User: Which surface of this bacterial 3-alpha-hydroxysteroid dehydrogenase does the 84-residue minibinder cover?
Target: MGLAQVRRFTSEGARVLIANRSGVQGATLVKEIGDAAAFVELDVRCEEGWANVVSQAERHFDGPIHALVNNAGILVEEGIEQTSLETYRFLVDVMQVGAFLGMKAVIPSMKSAGGGSIITVSSTAGIVGYPGFFAYTATKWAVRGMTKAAALDLAPSNIRVNSIHPGDTETPMIEGRGYNADHVPLKRFARPEEIASLALFLVSDESAYITGAEHVIDGGFTAQ
Starting binder: SSSTLTFTDKNGNEVTIKANAIFSWPLSDGGKGDDSAENAWAIFAIVMLLARFNSKEAAKKVVKFFYPNLTDEEVERYVERLLS

Folding the sequences together gives this model.
Amino acid sequence: MGLAQVRRFTSEGARVLIANRSGVQGATLVKEIGDAAAFVELDVRCEEGWANVVSQAERHFDGPIHALVNNAGILVEEGIEQTSLETYRFLVDVMQVGAFLGMKAVIPSMKSAGGGSIITVSSTAGIVGYPGFFAYTATKWAVRGMTKAAALDLAPSNIRVNSIHPGDTETPMIEGRGYNADHVPLKRFARPEEIASLALFLVSDESAYITGAEHVIDGGFTAQ
Amino acid sequence: SSSTLTFTDKNGNEVTIKANAIFSWPLSDGGKGDDSAENAWAIFAIVMLLARFNSKEAAKKVVKFFYPNLTDEEVERYVERLLS
């Protein structure tokens, strides 16, 4: 049984809202997991959609929003010569505008809570460049700058804003399957729970003095 | 109501998390066997919160939702890993 199970019984429980485009599949999940999580269909480019997400989240939580994990990742492998204006604008709209709209939407709720934590998801491609990832790299760098600006604007409200920059990370589909990690100083990909633990630390009060910073977790890749 | 949660980390320290969290994805492809590193850890953050503070069964259903090709044994293994 252990101490972890005792603490579970003394807690109100985590409440999570998942916001993405897959509304029909999300409704099925909600029926199966009850009050632990909610699912709301969202196009991150839609400002009214974000307002609905905030409203549904406050209803589901029966309280204010404390954290936003703002995942701005769409991987498009195209070099500068192959990148159409349409593709470039699409990534800007999803990854930059979408991230902005999410940050802005949660501010009133986080203020009513006396603070909050916003995590913006970048990449090692937000720290260094990669050939063949032109628009993707541009947006991952932009999110890093947005993080710093938002952190400074929101510090008076006790709302922290940090970016995380994962390197290559295992997925359940590749774990244990002999992938090549020679480019990583620690000679393996990160496990997804290693990145998740950093994100949870940045949500927690243990990181109360941390805002506006890049949190690189890449096995040493970008230290070279 | 309070949504502050406390758990013991791997070093024996108590950690408090404010647990009312939104996880957003930019597009609708977050519901199927996505092998993108950018999505896997966010899914595992959700699973960690649910497994530690709500329900192991809810955590398993979230893993199965995002990785429908995993067997029930594989799903169990992932959730148990986050509890240890």

Advisor: The binder's third strand lies between two target strands, around R15–A19 and A67–V69, hydrogen bonding to both backbones. Its first helix covers a largely hydrophobic patch that includes target V121, I164, P192 and A196. Every structure and binding effect here is computed, not measured. The starting sequence is the first working design.

User: Do W25→Y and F44→M strengthen binding?

Advisor: No, predicted binding stays about the same. On the third strand, the smaller tyrosine keeps the backbone bond to target A19 and the contact with I18, but loses N20. In the first helix, methionine touches target P192, whereas phenylalanine also reaches P172. The binder shifts, and the working design stays.

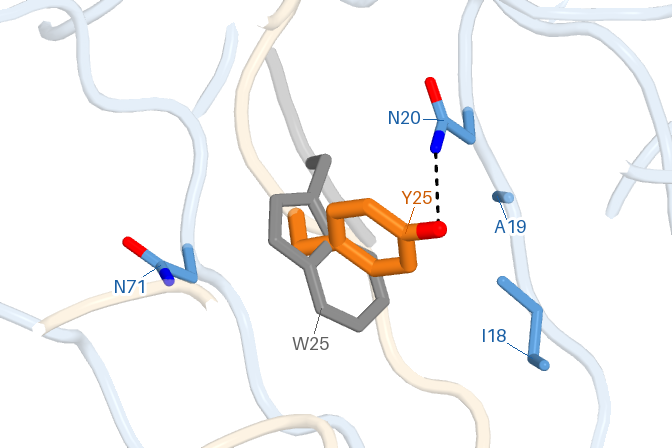
W25→Y beside target I18, A19, N20 and N71, with the old side chain gray, the new one orange and target residues blue. Here and below, any dashes link polar atoms that lie close in one sampled model; the description keeps to bonds found in a majority of the models.

User: Does a mutant with W25→Y and P26→V bind more tightly than the working design?

Advisor: No, it is predicted to bind about as tightly, so it is set aside. Tyrosine keeps the tryptophan's contacts and adds target N71. Next along the strand, valine retains the proline's contacts with target V44, A72 and I74 but loses V94. The gains and losses may cancel.

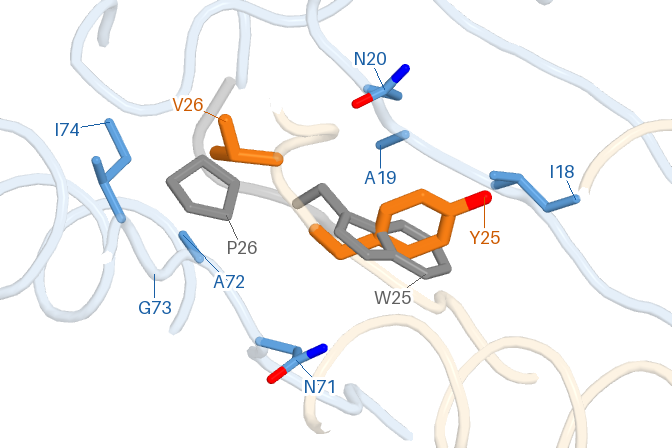
W25→Y and P26→V near target I18, N20, N71, A72 and I74.

User: Would you keep or drop E38→K with L50→G?

Advisor: Drop it; predicted binding suffers, and the mutant has no reliable placement. In the working design's first helix, E38 hydrogen bonds to target N71 and Y136, and L50 rests against target A36. Lysine reverses a charge, while glycine removes a hydrophobic side chain and tends to loosen helices. Either could be responsible.

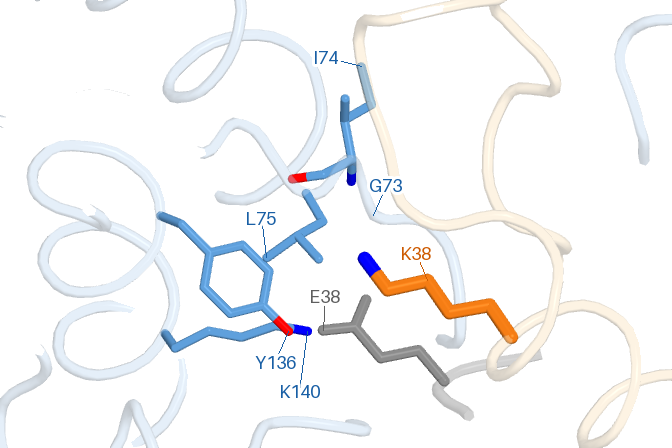
E38→K near target I74, Y136 and K140.

User: Do T8→Q and F66→W improve complementarity?

Advisor: No, computed binding is essentially unchanged, and neither is kept. T8, on the first strand, only grazes target R7, and glutamine finds no lasting partner. F66, in the second helix, has no consistent contact, and the larger tryptophan merely brushes target I18. Both seem peripheral in this pose.

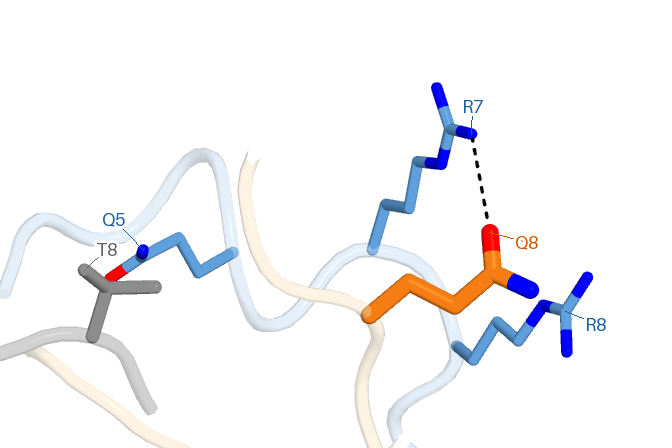
T8→Q near target Q5, R7 and R8, with the old binder overlaid on the new pose.

User: With F7→L and A21→D, would you call the binder stronger or weaker?

Advisor: Weaker, by prediction, with no dependable pose, so it is dropped. F7, on the first strand, hardly meets target R7. A21, just before the third strand, makes backbone bonds to target R15 and L17. Aspartate pairs poorly in sheets and is costly to bury, which may explain the loss, though shrinking F7 could also disturb the binder's fold.

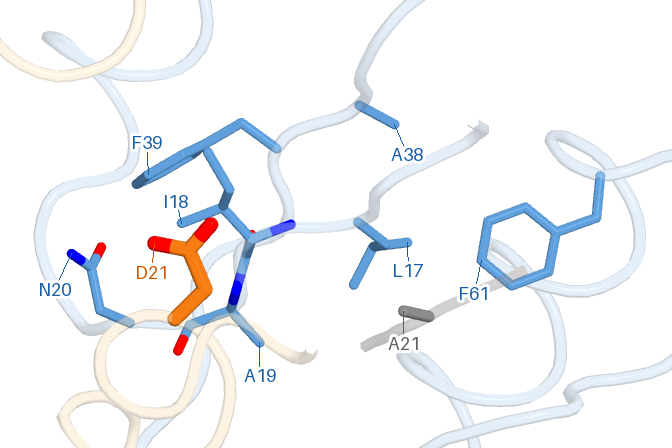
A21→D near target L17, A19 and F39, with the mutant overlaid on the earlier pose.

User: Do L27→F and F53→L strengthen binding?

Advisor: No, modelled binding holds roughly level. At the third strand's end, phenylalanine trades the leucine's contacts with target I74 and F90 for N20. In the first helix, leucine loses the phenylalanine's touch on target G13. Those contacts appear dispensable here, but the working design stays.

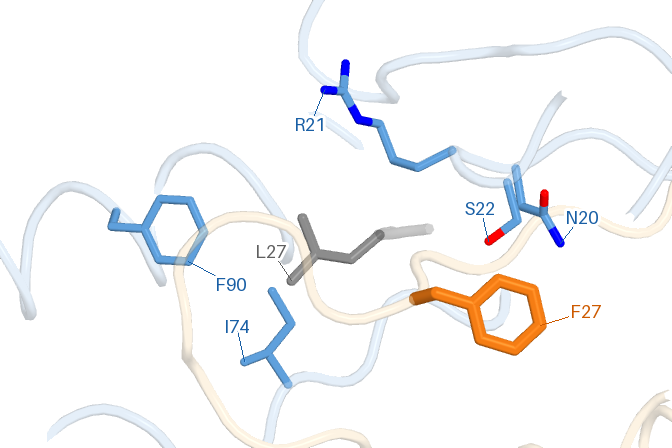
L27→F near target N20, I74 and F90.

User: Does the K56→Q and K61→H mutant bind more tightly?

Advisor: No, about as tightly in the prediction, and it is not kept. Both sit in the second helix, where position 56 has no regular target partner with either residue. K61 bonds to the backbone of target E32 and touches I33. Histidine loses I33 but still hydrogen bonds to E32, perhaps enough to stand in for lysine.

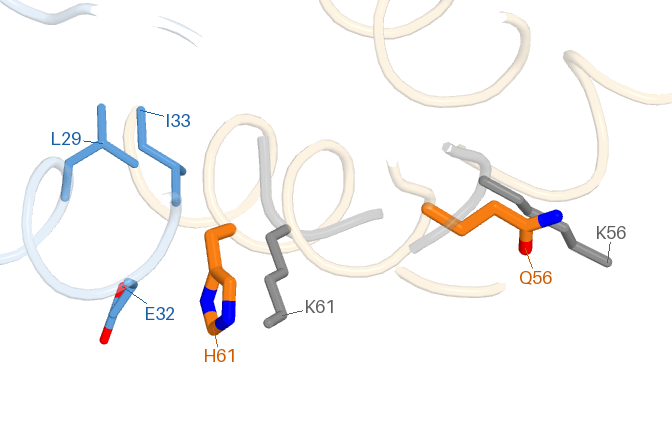
K56→Q and K61→H, with target L29, E32 and I33.

User: Keep or drop A45→L with K61→R?

Advisor: Either way; predicted binding doesn't shift appreciably, so the working design stands. In the first helix, leucine meets target A196 just as alanine does, and its extra bulk finds no new partner. Arginine preserves the lysine's charge and its bond to the backbone of target E32, while losing I33.

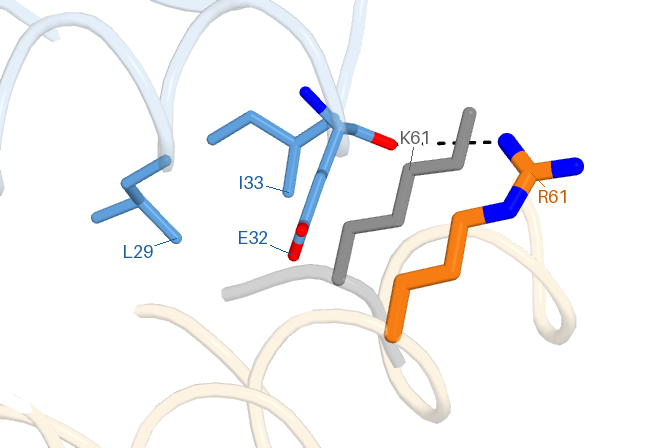
K61→R near target L29, E32 and I33.

User: Do I22→Y and E38→T improve complementarity?

Advisor: No, predicted binding worsens and the placement becomes uncertain, so both are discarded. On the third strand, I22 fills a hydrophobic pocket lined by target L17, V53, A57, F61, I65 and L68. Tyrosine may be too large and polar for it. Threonine is also short for the bond E38 makes to target Y136. Both mutants that replace E38 fare worse, but neither isolates it.

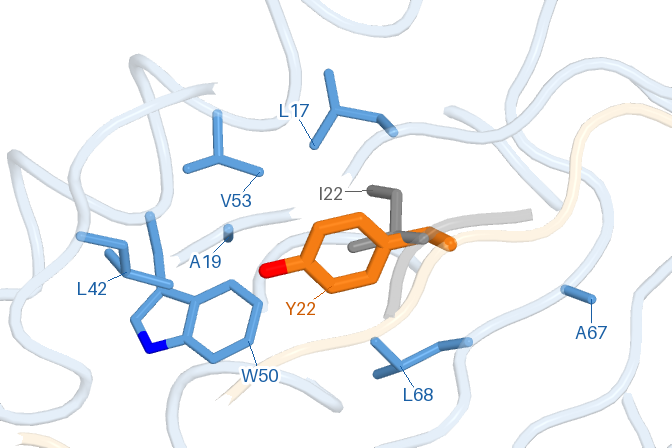
I22→Y among target L17, W50, V53 and L68.

User: Would S24→A with P26→V make a stronger or weaker binder?

Advisor: Stronger, according to the prediction, and this becomes the working design. Alanine gives up the serine's hydrogen bond to target N70 but keeps the W50 contact and backbone bonds to V69 and N71. Valine touches target A72 and I74, losing V44 and V94. The contacts don't explain the gain. Removing a hydroxyl near W50 or a proline from the strand might help, though P26→V brings no predicted gain alongside W25→Y.

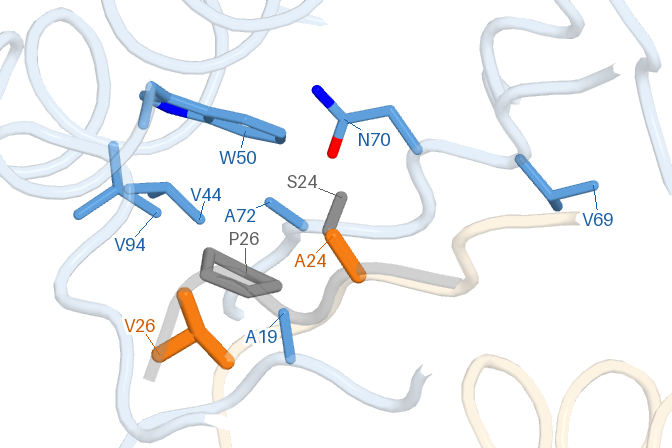
S24→A and P26→V near target V44, W50, N70 and A72.

User: Do S3→V and F66→M strengthen binding?

Advisor: No, binding is predicted to weaken, so they are dropped. Near the binder's N-terminus, S3 skims target H66 and D205, whereas valine lies against target F9. Neither residue at position 66 holds a target contact. The interface offers no clear explanation, and the binder's own packing may be involved.

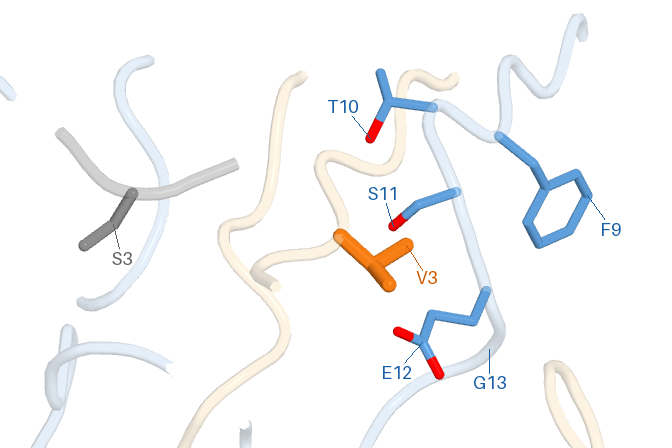
S3→V near target F9, S11 and E12, with the old binder overlaid on the new pose.

User: On this working design, do W25→Y and F44→M give tighter binding?

Advisor: Yes, tighter in the model, and both are carried forward. Tyrosine keeps target I18 and the A19 backbone bond while adding N20 and N71. Methionine keeps target P192 and swaps P172 for E193. The binder shifts, and its A24 gains a backbone bond to target A72. This pair makes little predicted difference to the starting design, so its value seems to depend on the neighbouring A24 and V26.

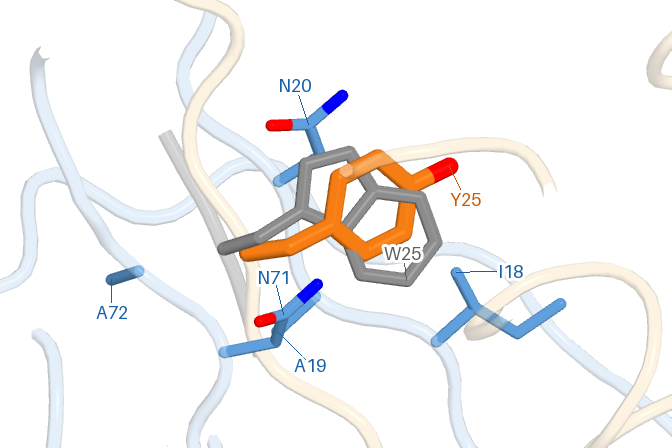
W25→Y beside target I18, N20, N71 and A72.

User: Would you keep K10→P with N20→G?

Advisor: Keep it; predicted binding improves greatly, making this the working design. Loop position 10 has no persistent target contact before or after. N20, in the loop before the third strand, lies against target F61 and H66 and bonds to the H66 and A67 backbone. Glycine instead bonds to target E12 and R15.

The third strand slides by two residues. Binder I22 now pairs with target H66 and A67, F23 with R15 and L17, and A24 with A67 and V69. Glycine's flexibility plausibly permits this new register, though the proline may contribute by stiffening its own loop.

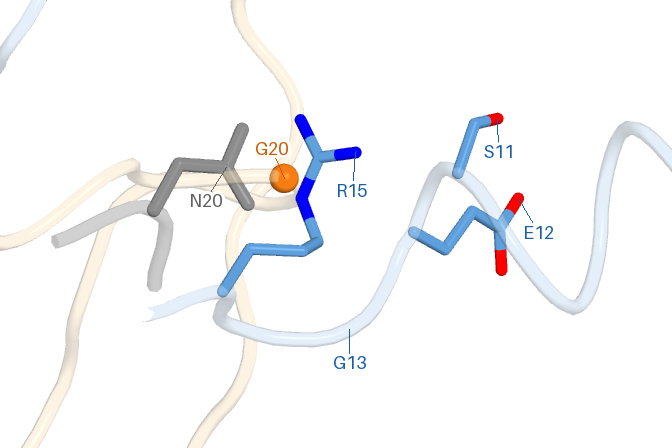
N20→G near target E12, G13 and R15, with the old binder overlaid on the new pose.

User: Do F23→N and A24→M improve complementarity?

Advisor: No, computed binding worsens sharply, and the mutant is dropped. Asparagine keeps the strand's backbone bonds but loses the phenylalanine's hydrophobic contacts with target A14, A67 and V203. Methionine reaches target L17, W50, V53 and L68, beyond the alanine's range. Losing the aromatic ring is a likely cost, though methionine could also crowd its pocket.

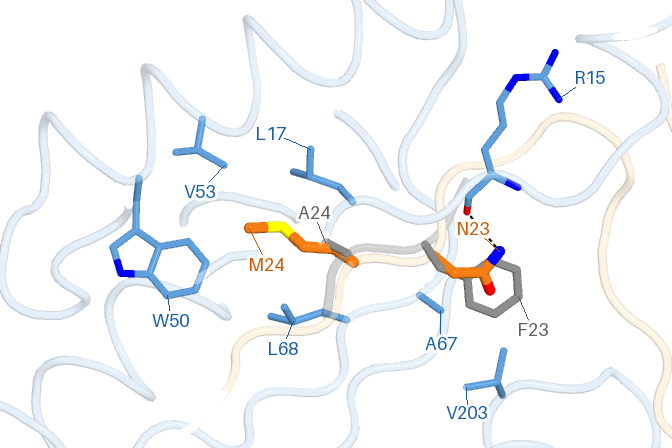
F23→N and A24→M among target L17, W50, A67, L68 and V203.

User: Stronger or weaker with I22→V and A24→L?

Advisor: Neither; the prediction is comparable, so the working design stays. Valine keeps the backbone pairing and the contacts with target F61 and I65, but loses G63 and P64. Leucine enters the pocket of target L17, V53, I65 and L68. A larger residue is therefore tolerated at 24, which points toward F23→N in the previous mutant without proving it.

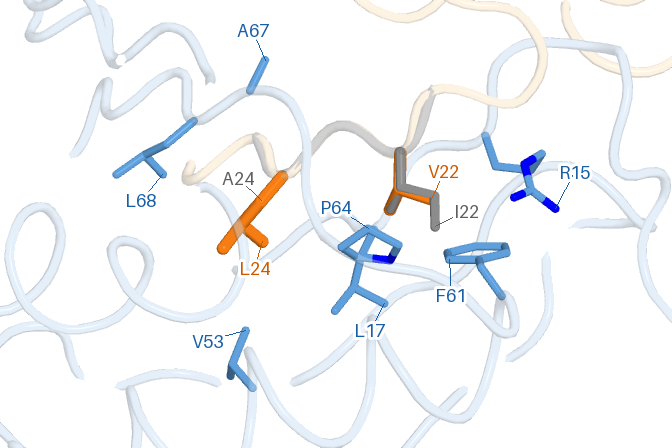
I22→V and A24→L among target L17, V53, F61 and L68.

User: Do Y25→R and F65→L strengthen binding?

Advisor: No, predicted binding gets much weaker, and neither is kept. Y25 now lies on target V16 and V69, a hydrophobic site probably unsuited to a charge. Arginine loses both contacts and the backbone bond to target L17. In the second helix, leucine trades target I33 and F39 for Q25 and L29. The strand also slips back toward its earlier register.

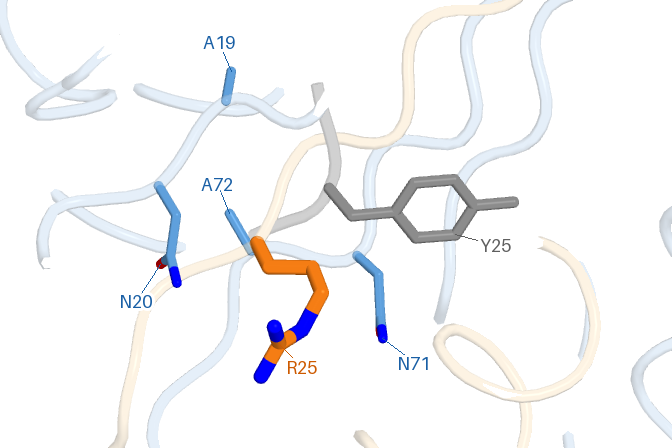
Y25→R near target A19, N20 and N71, with the old binder overlaid on the new pose.

User: Does the G20→N and I22→P mutant bind more tightly?

Advisor: No, far less tightly by prediction, so it is dropped. Asparagine loses the glycine's bonds to target E12 and R15 and only brushes H66. Proline still touches target F61, but the backbone bonds to H66 and A67 vanish and the binder moves. Proline has no amide hydrogen to donate, so either substitution could undo the pairing.

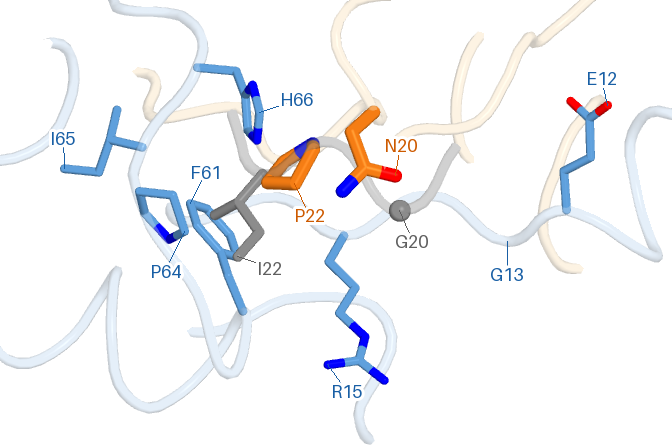
G20→N and I22→P near target E12, R15, F61 and H66.

User: Keep or drop E14→D with I22→Y?

Advisor: Drop it; predicted binding suffers badly. On the second strand, E14 sits near the like charge of target E206, while aspartate forms a salt bridge with target R7 in a shifted pose. That looks favorable, but tyrosine loses the isoleucine's backbone bonds and only skims target F61, I65 and their neighbours. Both mutants carrying Y22 fare worse, suggesting the ring fits poorly, although each has a second substitution.

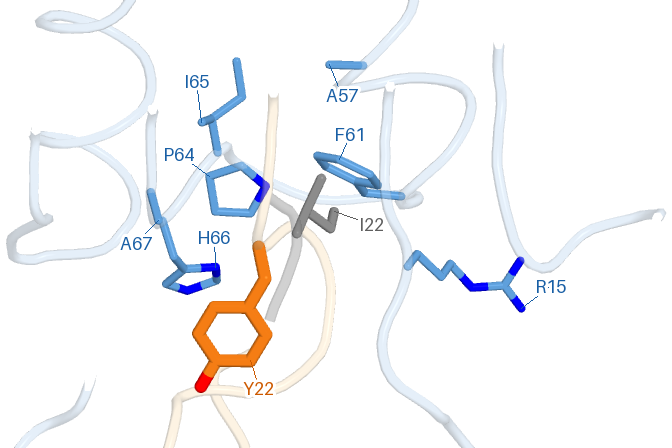
I22→Y near target R15, F61, I65 and H66.

User: Which design comes out best, and what does this target want?

Advisor: The best carries K10→P, N20→G, S24→A, W25→Y, P26→V and F44→M. It has a confidently modelled interface and is predicted to bind far better than the start.
Final binder: SSSTLTFTDPNGNEVTIKAGAIFAYVLSDGGKGDDSAENAWAIMAIVMLLARFNSKEAAKKVVKFFYPNLTDEEVERYVERLLS

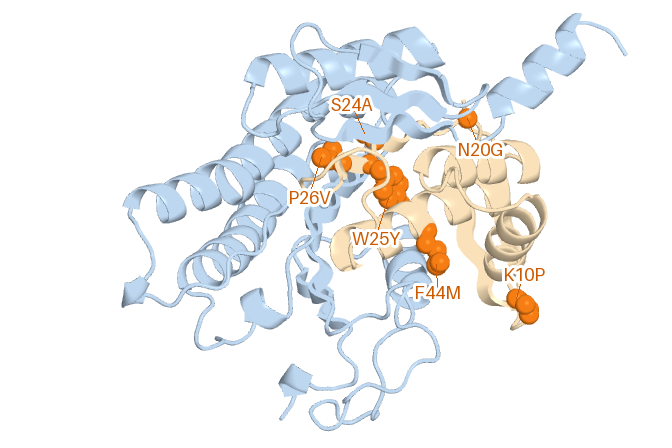
The final complex, with the target pale blue, the binder pale orange and the changed side chains as orange spheres.

Above all, the predictions favor a binder strand that pairs with both target strands, entered through glycine at 20. Along it, they favor isoleucine or valine at 22 against target F61 and I65, phenylalanine at 23 by V203, alanine or leucine at 24, tyrosine at 25 over V16 and V69, and valine at 26 by W50. In the first helix, binder W41, M44 and M48 supply hydrophobic cover around target P192–L200, and R81 in the third helix adds salt bridges to target E175 and E193, though W41, M48 and R81 are never varied.

The predictions argue against proline or tyrosine at 22, charged or small polar residues at 21, 23 and 25, and replacing E38. Because the substitutions come in pairs, these preferences remain inferences.